# An antibody Fv against dihydroneopterin aldolase

The surface this antibody covers on dihydroneopterin aldolase from Azospirillaceae consists mostly of β-strands and their adjoining loops. It presents backbone groups, hydrophobic side chains, a histidine and glutamates. All structures and outcomes described here are computed predictions, unverified by experiment.

Target sequence: MNDQNLRILIKQVAVDLPLGVPPAATPCLFSLTLETDITGPFLGDTDDLHITIDYSRIVRHILQVLPGQGPFADAATVAEAVLVYVTAFDERITGQHLWMQAGHLELERNWRRGT

Starting Fv: VH: QVQLVQSGAEVKKPGSSVKVSCKASGGSPNSRLTSWVRQAPGQGLEWMGWINTVYGYANYAQKFQGRVIITADESSNTAYMELNSLKSEDTAVYYCAKGPGYKDSDGLYKSLPEFDIWGQGTMVTVSS VL: DIVLTQTPLSLPVSLGDQASISCRSSQSLLHSDGNNYLHWYLQKPGQSPKLLIYKASNRASGVPDRFSGSGSGTDFTLKISRVEAEDLGVYFCSQSDEYTPLTFGAGTKLELK

Predicted complex (target, then binder):
């Protein structure tokens, strides 16, 4: 069977964030993989956003809102802020994998609905 | 036991590009950043940037932003540094370097930049 | 960016002398874990740099005990108790914060008088 649930990849979202104690402007990079319960062929000419997830709003949140939620004590606190936002963004998101790099630090977080 | 082996010396014309390779063998899987450092003849060391070789994410020193592209091929354990729009001032030895790495109990990877492993260096000469 | 200022830029010595090299940072390198993230390298002529001291005072593997590092915060010193011919070359300090870009000092050339 070639039909799969829709999976959304958001790669290489770069933003400077105030990290550390004392805070310093830190280049950060985010990549997210969103698992959804949306099924069926994703090819076609429909523009109905009701069928898909408007992940551009997630990108804008990371770029424009997240910096103002700082300063952040560490990379783990940043990752939690992103996970909380994405978890609440659309109930059709059933899982997420977050990867981030902040300076020399790298971390991954996984979340699945119902666990 | 970790070795970084770089590609051979190059002679380039102004305005062209160069791509230097750095192949890693051995070493800790937890050390996931490879840095590039250059040294013009008779000059000091200048950090250019690093790459996370697992995720292909690079970060660049401000001086090189826009002229350098650092990439990696995880399957071959090789990092690449490409420097574009070469000028005579880019004549230098280019090094790749790595430090120790570890993963803590919370899944945080830390690639330490106290470089205990260096490539042999690649001389790039830009001559008019 | 954090600026590292090394002094002197050239240090003439006789074999057997004690040598002392300074590195001053524009910002404190003392981390909340109690470590100072300042490192020292030696580059001998025609060779790649070699790590000597990491985190201000720890000797790297295989480094003789005549090398010692000290200092905290913004002021750091590398000492060589008895200079040998194999110690000649250029010494660089570097800094590595978890969240800031790497930088190097300009270097100190240790050379025979």
């Amino acid at each position: 069977m070639n039909d799969q649930n829709l999976r959304i990849l958001i790669k290489q979202v770069a933003v400077d964030l105030p990290l550390g104690v004392p805070p310093a402007a830190t280049p950060c990079l985010f990549s997210l993989t969103l698992e959804t319960d949306i099924t069926g062929p994703f090819l076609g000419d429909t523009d109905d956003l009701h069928i898909t997830i408007d992940y551009s709003r997630i990108v804008r949140h990371i770029l424009q809102v997240l910096p103002g939620q700082g300063p952040f004590a560490d990379a783990a606190t940043v990752a939690e802020a992103v996970l909380v936002y994405v978890t609440a963004f659309d109930e059709r998101i059933t899982g997420q994998h977050l990867w981030m790099q902040a300076g020399h630090l790298e971390l991954e977080r996984n979340w699945r609905r119902g666990t | 036991q970790v070795q970084l082996v770089q590609s051979g010396a190059e002679v380039k014309k102004p305005g062209s590009s160069v791509k230097v390779s750095c192949k890693a063998s051995g070493g800790s899987p937890n050390s996931r950043l490879t840095s590039w450092v250059r040294q013009a003849p008779g000059q000091g060391l200048e950090w250019m940037g690093w790459i996370n070789t697992v995720y292909g994410y690079a970060n660049y020193a401000q001086k090189f932003q826009g002229r350098v592209i650092i990439t990696a091929d995880e399957s071959s354990n090789t990092a690449y540094m490409e420097l574009n729009s070469l000028k005579s001032e880019d004549t230098a030895v280019y090094y790749c370097a790595k430090g120790p790495g570890y993963k803590d109990s919370d899944g945080l990877y830390k690639s330490l930049p106290e470089f205990d492993i260096w490539g042999q260096g690649t001389m790039v000469t830009v001559s008019s | 960016d954090i600026v590292l200022t090394q002094t002197p830029l050239s240090l003439p010595v006789s074999l057997g002398d004690q040598a002392s090299i300074s590195c001053r940072s524009s910002q404190s390198l003392l981390h909340s874990d109690g470590n100072n993230y300042l490192h020292w390298y030696l580059q001998k002529p025609g060779q790649s740099p070699k790590l000597l001291i990491y985190k201000a005072s720890n000797r790297a593997s295989g480094v003789p005990d005549r090398f010692s590092g000290s200092g905290s915060g913004t002021d750091f010193t590398l000492k060589i108790s008895r200079v040998e011919a194999e110690d000649l070359g250029v010494y660089f300090c570097s800094q590595s914060d978890e969240y800031t870009p790497l930088t190097f000092g300009a270097g100190t050339k240790l050379e025979l008088k």

Antibody residues carry H: (heavy chain) or L: (light chain), and unprefixed residues belong to the target. Numbering runs sequentially along each chain. Each mutant is compared with the parent sequence, the best design up to that point.

## 1. H:K110F

With H:K110F, predicted affinity is much lower. The CDR-H3 lysine rests against L105, whereas the phenylalanine mutant has no reliable binding pose. Although a leucine might seem a good partner for an aromatic ring, this position may not accommodate a rigid, bulky group.

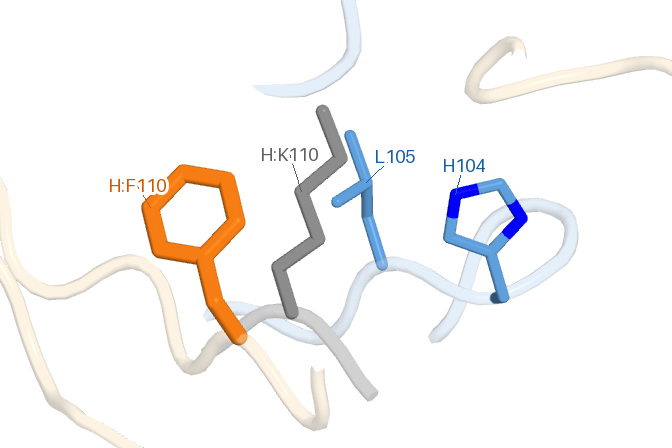
H:K110F beside H104 and L105, with the old side chain gray, the new one orange and target residues blue. Dashes in these pictures mark polar contacts in a single prediction; the text follows the consensus of the predictions, so the two can differ.

## 2. H:N52S + H:Y55S

The modelled interface deteriorates sharply with H:N52S + H:Y55S. In the parent's CDR-H2, H:N52 hydrogen-bonds to Q101 and E106, while H:Y55 lies against W99 and E106 and hydrogen-bonds to E108. Serines are probably too short to reach these partners, and the mutant cannot be placed with confidence.

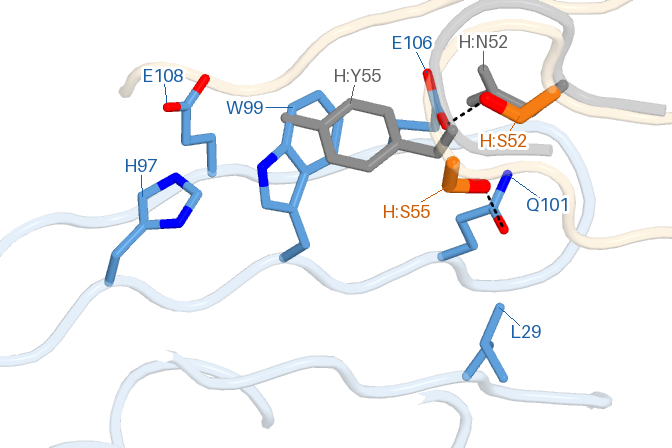
H:N52S + H:Y55S near W99, Q101, E106 and E108.

## 3. H:K110Q + L:Y99S

H:K110Q + L:Y99S gives far lower predicted affinity. No dependable pose emerges. In CDR-L3, L:Y99 normally nestles among L19, G20, T26, A102 and L105 and hydrogen-bonds to the A75 backbone. Serine would leave much of that space empty, although the replacement of H:K110 beside L105 may also contribute.

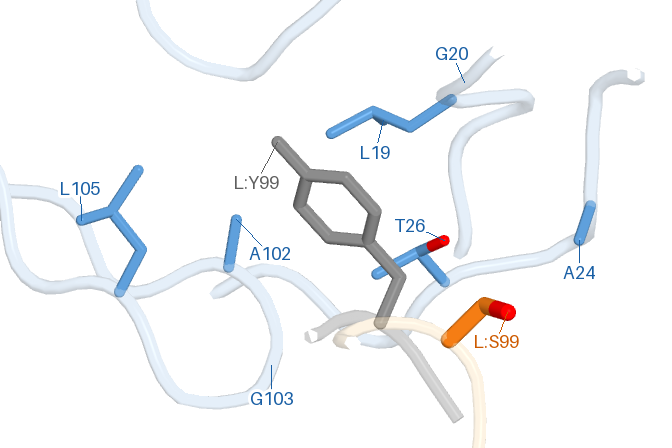
L:Y99S among L19, G20, T26, A102 and L105.

## 4. H:Y55R + L:E98D

With H:Y55R + L:E98D, predicted affinity is much higher, and this mutant becomes the parent sequence. Arginine keeps the tyrosine's contact with W99 and forms salt bridges to E106 and E108, so a long cationic side chain appears to suit this patch. The shorter L:D98 still meets L105 and pairs with the H104 backbone, adding further hydrogen bonding to H104.

Elsewhere, H:N59 reaches P27, and L:Y99 gains contact with D74 and a backbone hydrogen bond to T26. The two edits share the credit.

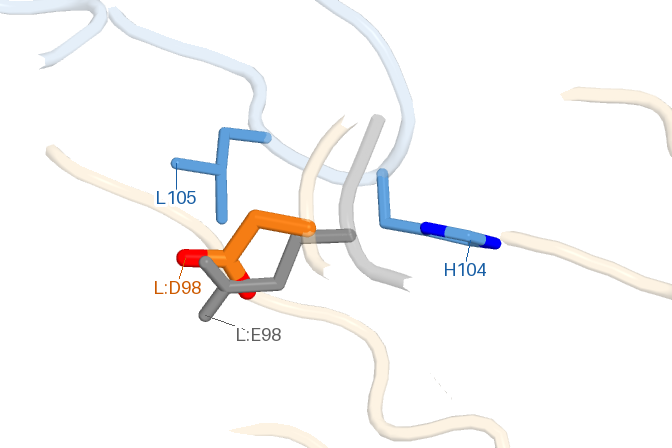
L:E98D beside H104 and L105.

## 5. H:D106S + H:K110D + L:P101S + L:L102V

The combination H:D106S + H:K110D + L:P101S + L:L102V lowers predicted affinity. H:S106 preserves the backbone hydrogen bond to R109, and H:D110 adds a hydrogen bond to H104. However, L:V102 gives up the leucine's contact with H104, and L:D97, L:D98 and L:Y99 lose interactions with H104, L105 and G20, respectively. Neither residue at L:101 steadily touches the target, but removing the proline may loosen CDR-L3.

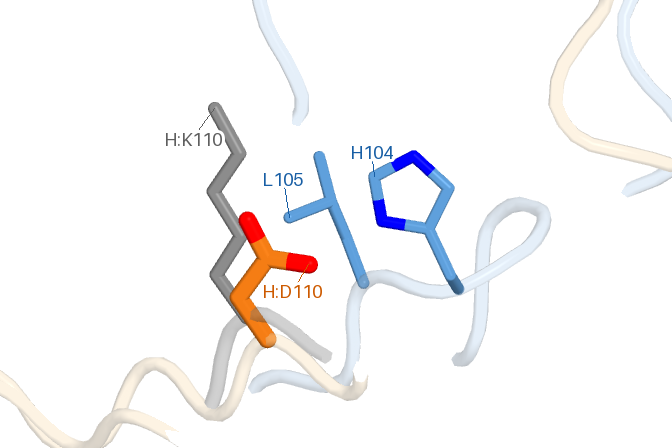
H:K110D beside H104 and L105.

## 6. H:K110D

When H:K110D is made alone, the modelled interface improves, and the edit is carried forward. Aspartate retains contact with L105 and hydrogen-bonds to H104, as a short carboxylate is well suited to do. H:S111 and L:D98 also gain hydrogen bonds to H104. These gains apparently outweigh the losses, which are the H:R55 salt bridge to E106, the H:W50 contact with Q101 and the L:D97 bond to H104. The previous mutant's decline therefore probably involves its other edits.

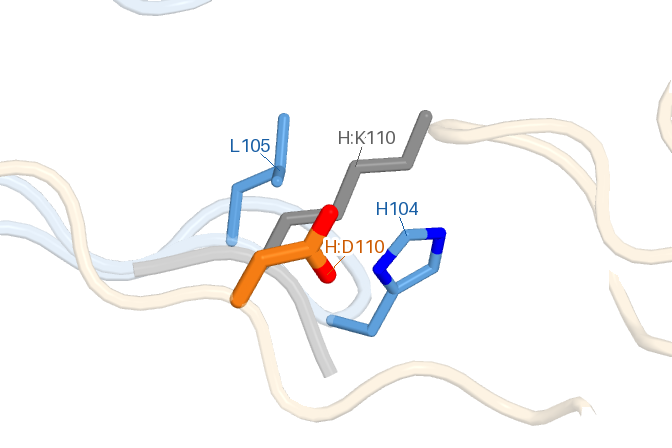
H:K110D with H104 and L105.

## 7. H:R32G

Predicted affinity is lower for H:R32G. The CDR-H1 arginine lies against E106 and forms a salt bridge with it, while glycine makes no lasting contact. H:R55 also trades its E108 salt bridge for a backbone hydrogen bond to Q12. Leaving these glutamates without their cationic partners is the likely cost.

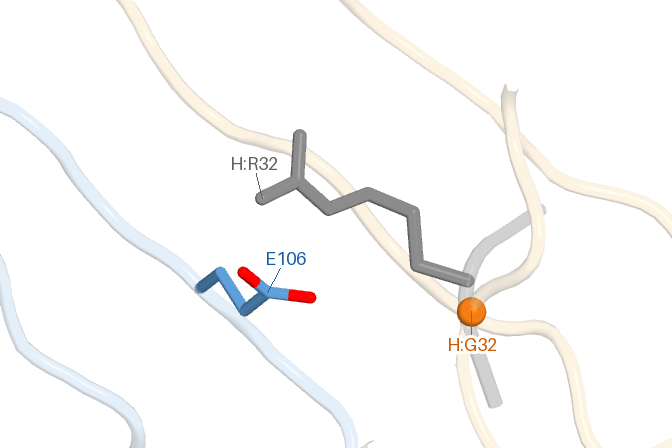
H:R32G beside E106.

## 8. H:Y57R + H:L108R + H:D110E + L:Y99L

With H:Y57R + H:L108R + H:D110E + L:Y99L, the modelled interface deteriorates greatly. Positive charges replace H:Y57, which covers L29 and Q101, and H:L108, which sits on L105 and L107. The acid facing H104 grows longer, and L:99 loses its ring and hydroxyl. No convincing pose remains, and any of these changes could be responsible.

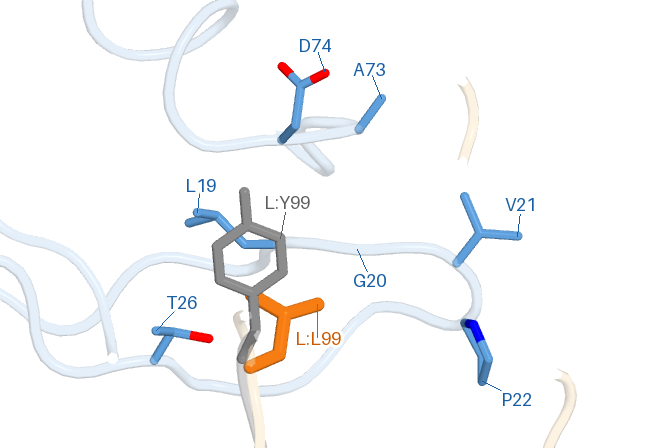
L:Y99L near L19, G20, T26 and D74.

## 9. H:R32S + H:L33G + H:Y57L + H:P113G

H:R32S + H:L33G + H:Y57L + H:P113G has much lower predicted affinity. The E106 salt bridge from H:R32 disappears, as does the packing of H:L33 and H:P113 around H104. H:L57 keeps L29 but exchanges Q101 for W99. H:G107 and H:S111 lose their backbone pairing with the target, suggesting that CDR-H3 shifts. New contacts, including H:R55 with E106 and H:L112 with H104, evidently do not compensate.

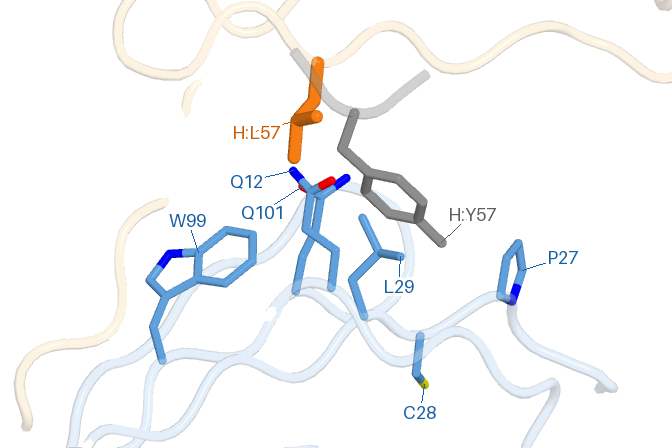
H:Y57L near L29, W99 and Q101.

## 10. H:L33Q + H:Y57I

For H:L33Q + H:Y57I, predicted affinity is lower. Glutamine still touches H104, and isoleucine, like leucine before it, meets L29 and W99 but not Q101. A flat ring may cover this surface better, or H104 may prefer a nonpolar neighbour at H:33. The contacts do not decide between these explanations.

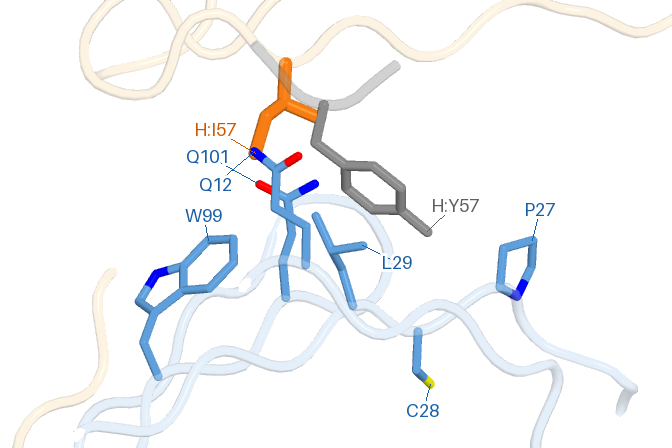
H:Y57I near L29, W99 and Q101.

## 11. H:G107E + H:D110F + L:D97S + L:Y99M

The modelled interface deteriorates severely with H:G107E + H:D110F + L:D97S + L:Y99M. The pose becomes too uncertain to assign contacts. In the parent, H:G107 pairs its backbone with E108, so glutamate there may bring like charges together. Phenylalanine cannot reproduce the H:D110 hydrogen bond, and methionine lacks the ring and hydroxyl of L:Y99. L:D97 only grazes H104, making its replacement a less obvious cause.

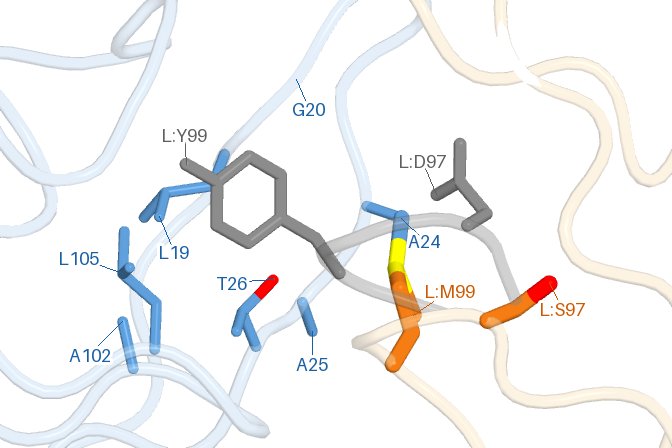
L:D97S + L:Y99M near L19, G20, T26, A102 and L105.

## 12. H:R55G + H:N59T + H:L108I + H:S111Y

Far lower predicted affinity follows H:R55G + H:N59T + H:L108I + H:S111Y. Three edits look benign locally: H:T59 meets P27, H:I108 still covers L105 and L107, and H:Y111 keeps its backbone pairing with H104 while touching E106. H:G55, however, forfeits W99 and the E108 salt bridge, making only a backbone hydrogen bond to Q12. This is a plausible cause, together with the lost pairing between H:G107 and E108.

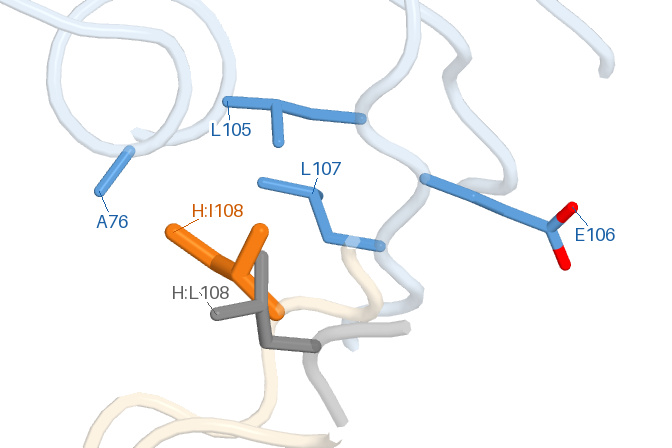
H:L108I beside L105, E106 and L107.

## 13. H:P29S + H:D106S + H:Y109R + L:L102P

With H:P29S + H:D106S + H:Y109R + L:L102P, predicted affinity is higher, and the mutant becomes the parent sequence. H:S106 and H:R109 preserve their predecessors' interactions with R109 and E106, respectively, while H:29 and L:102 have no steady contact before or after. L:D97 takes over a hydrogen bond to H104 from L:D98, and H:R32 loses its packing against E106 but keeps the salt bridge.

The contacts do not explain the gain. Removing an acid and adding an arginine may favor the acidic surface, although H:R109 forms no salt bridge.

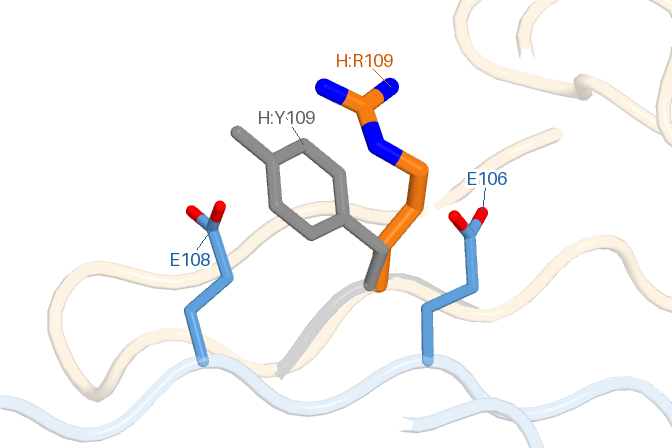
H:Y109R near E106 and E108.

## 14. H:G107L

H:G107L makes predicted affinity much lower. Glycine's backbone pairing with E108 is lost, and leucine merely brushes E106, L107 and R109. The loop probably needs glycine's small size or conformational freedom to align with the target strand.

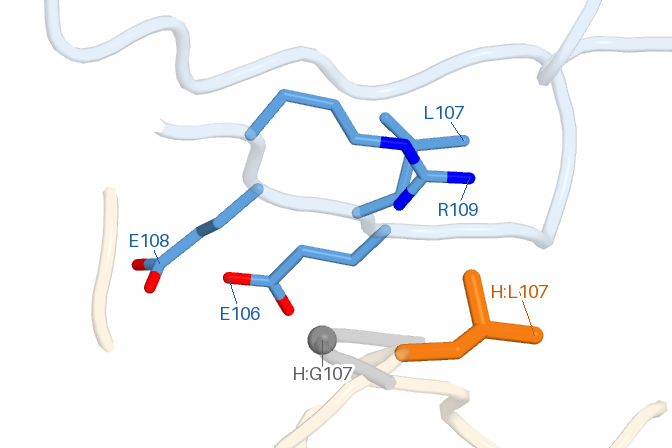
H:G107L beside E106, L107, E108 and R109.

## What the target asks of a binder

The best design is mutant 13, with a confidently modelled interface and much higher predicted affinity than the starting Fv. It carries H:P29S + H:Y55R + H:D106S + H:Y109R + H:K110D + L:E98D + L:L102P.

Final Fv: VH: QVQLVQSGAEVKKPGSSVKVSCKASGGSSNSRLTSWVRQAPGQGLEWMGWINTVRGYANYAQKFQGRVIITADESSNTAYMELNSLKSEDTAVYYCAKGPGYKDSSGLRDSLPEFDIWGQGTMVTVSS VL: DIVLTQTPLSLPVSLGDQASISCRSSQSLLHSDGNNYLHWYLQKPGQSPKLLIYKASNRASGVPDRFSGSGSGTDFTLKISRVEAEDLGVYFCSQSDDYTPPTFGAGTKLELK

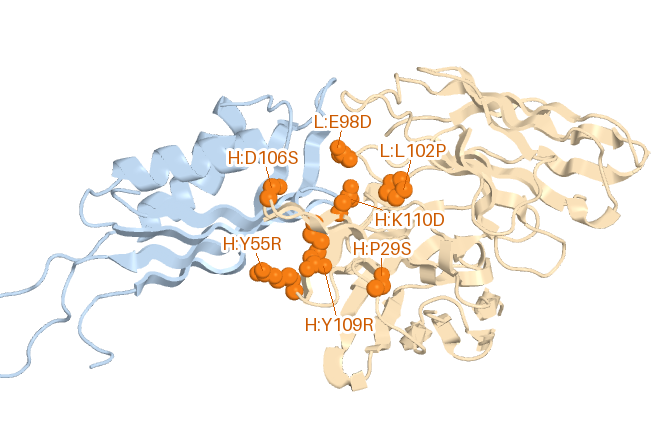
The final complex, with the target pale blue, the binder pale orange and side chains that differ from the start as orange spheres.

The predictions favor a CDR-H3 that runs along target residues H104 to R109, pairing backbones through H:107, H:109 and H:111. Single edits support glycine at H:107, aspartate at H:110 facing H104, and arginine at H:32 facing E106.

Evidence from combined edits favors arginine at H:55 for W99 and E108, aspartate at L:98, and retaining the hydrogen bonds of H:N52. It also favors tyrosine at L:99 among L19, T26 and L105, tyrosine at H:57 over L29, and nonpolar packing from H:33, H:108 and H:113. The changes to avoid are bulk at H:107, an aromatic ring at H:110, and stripping away the side chains that meet the glutamates or surround H104.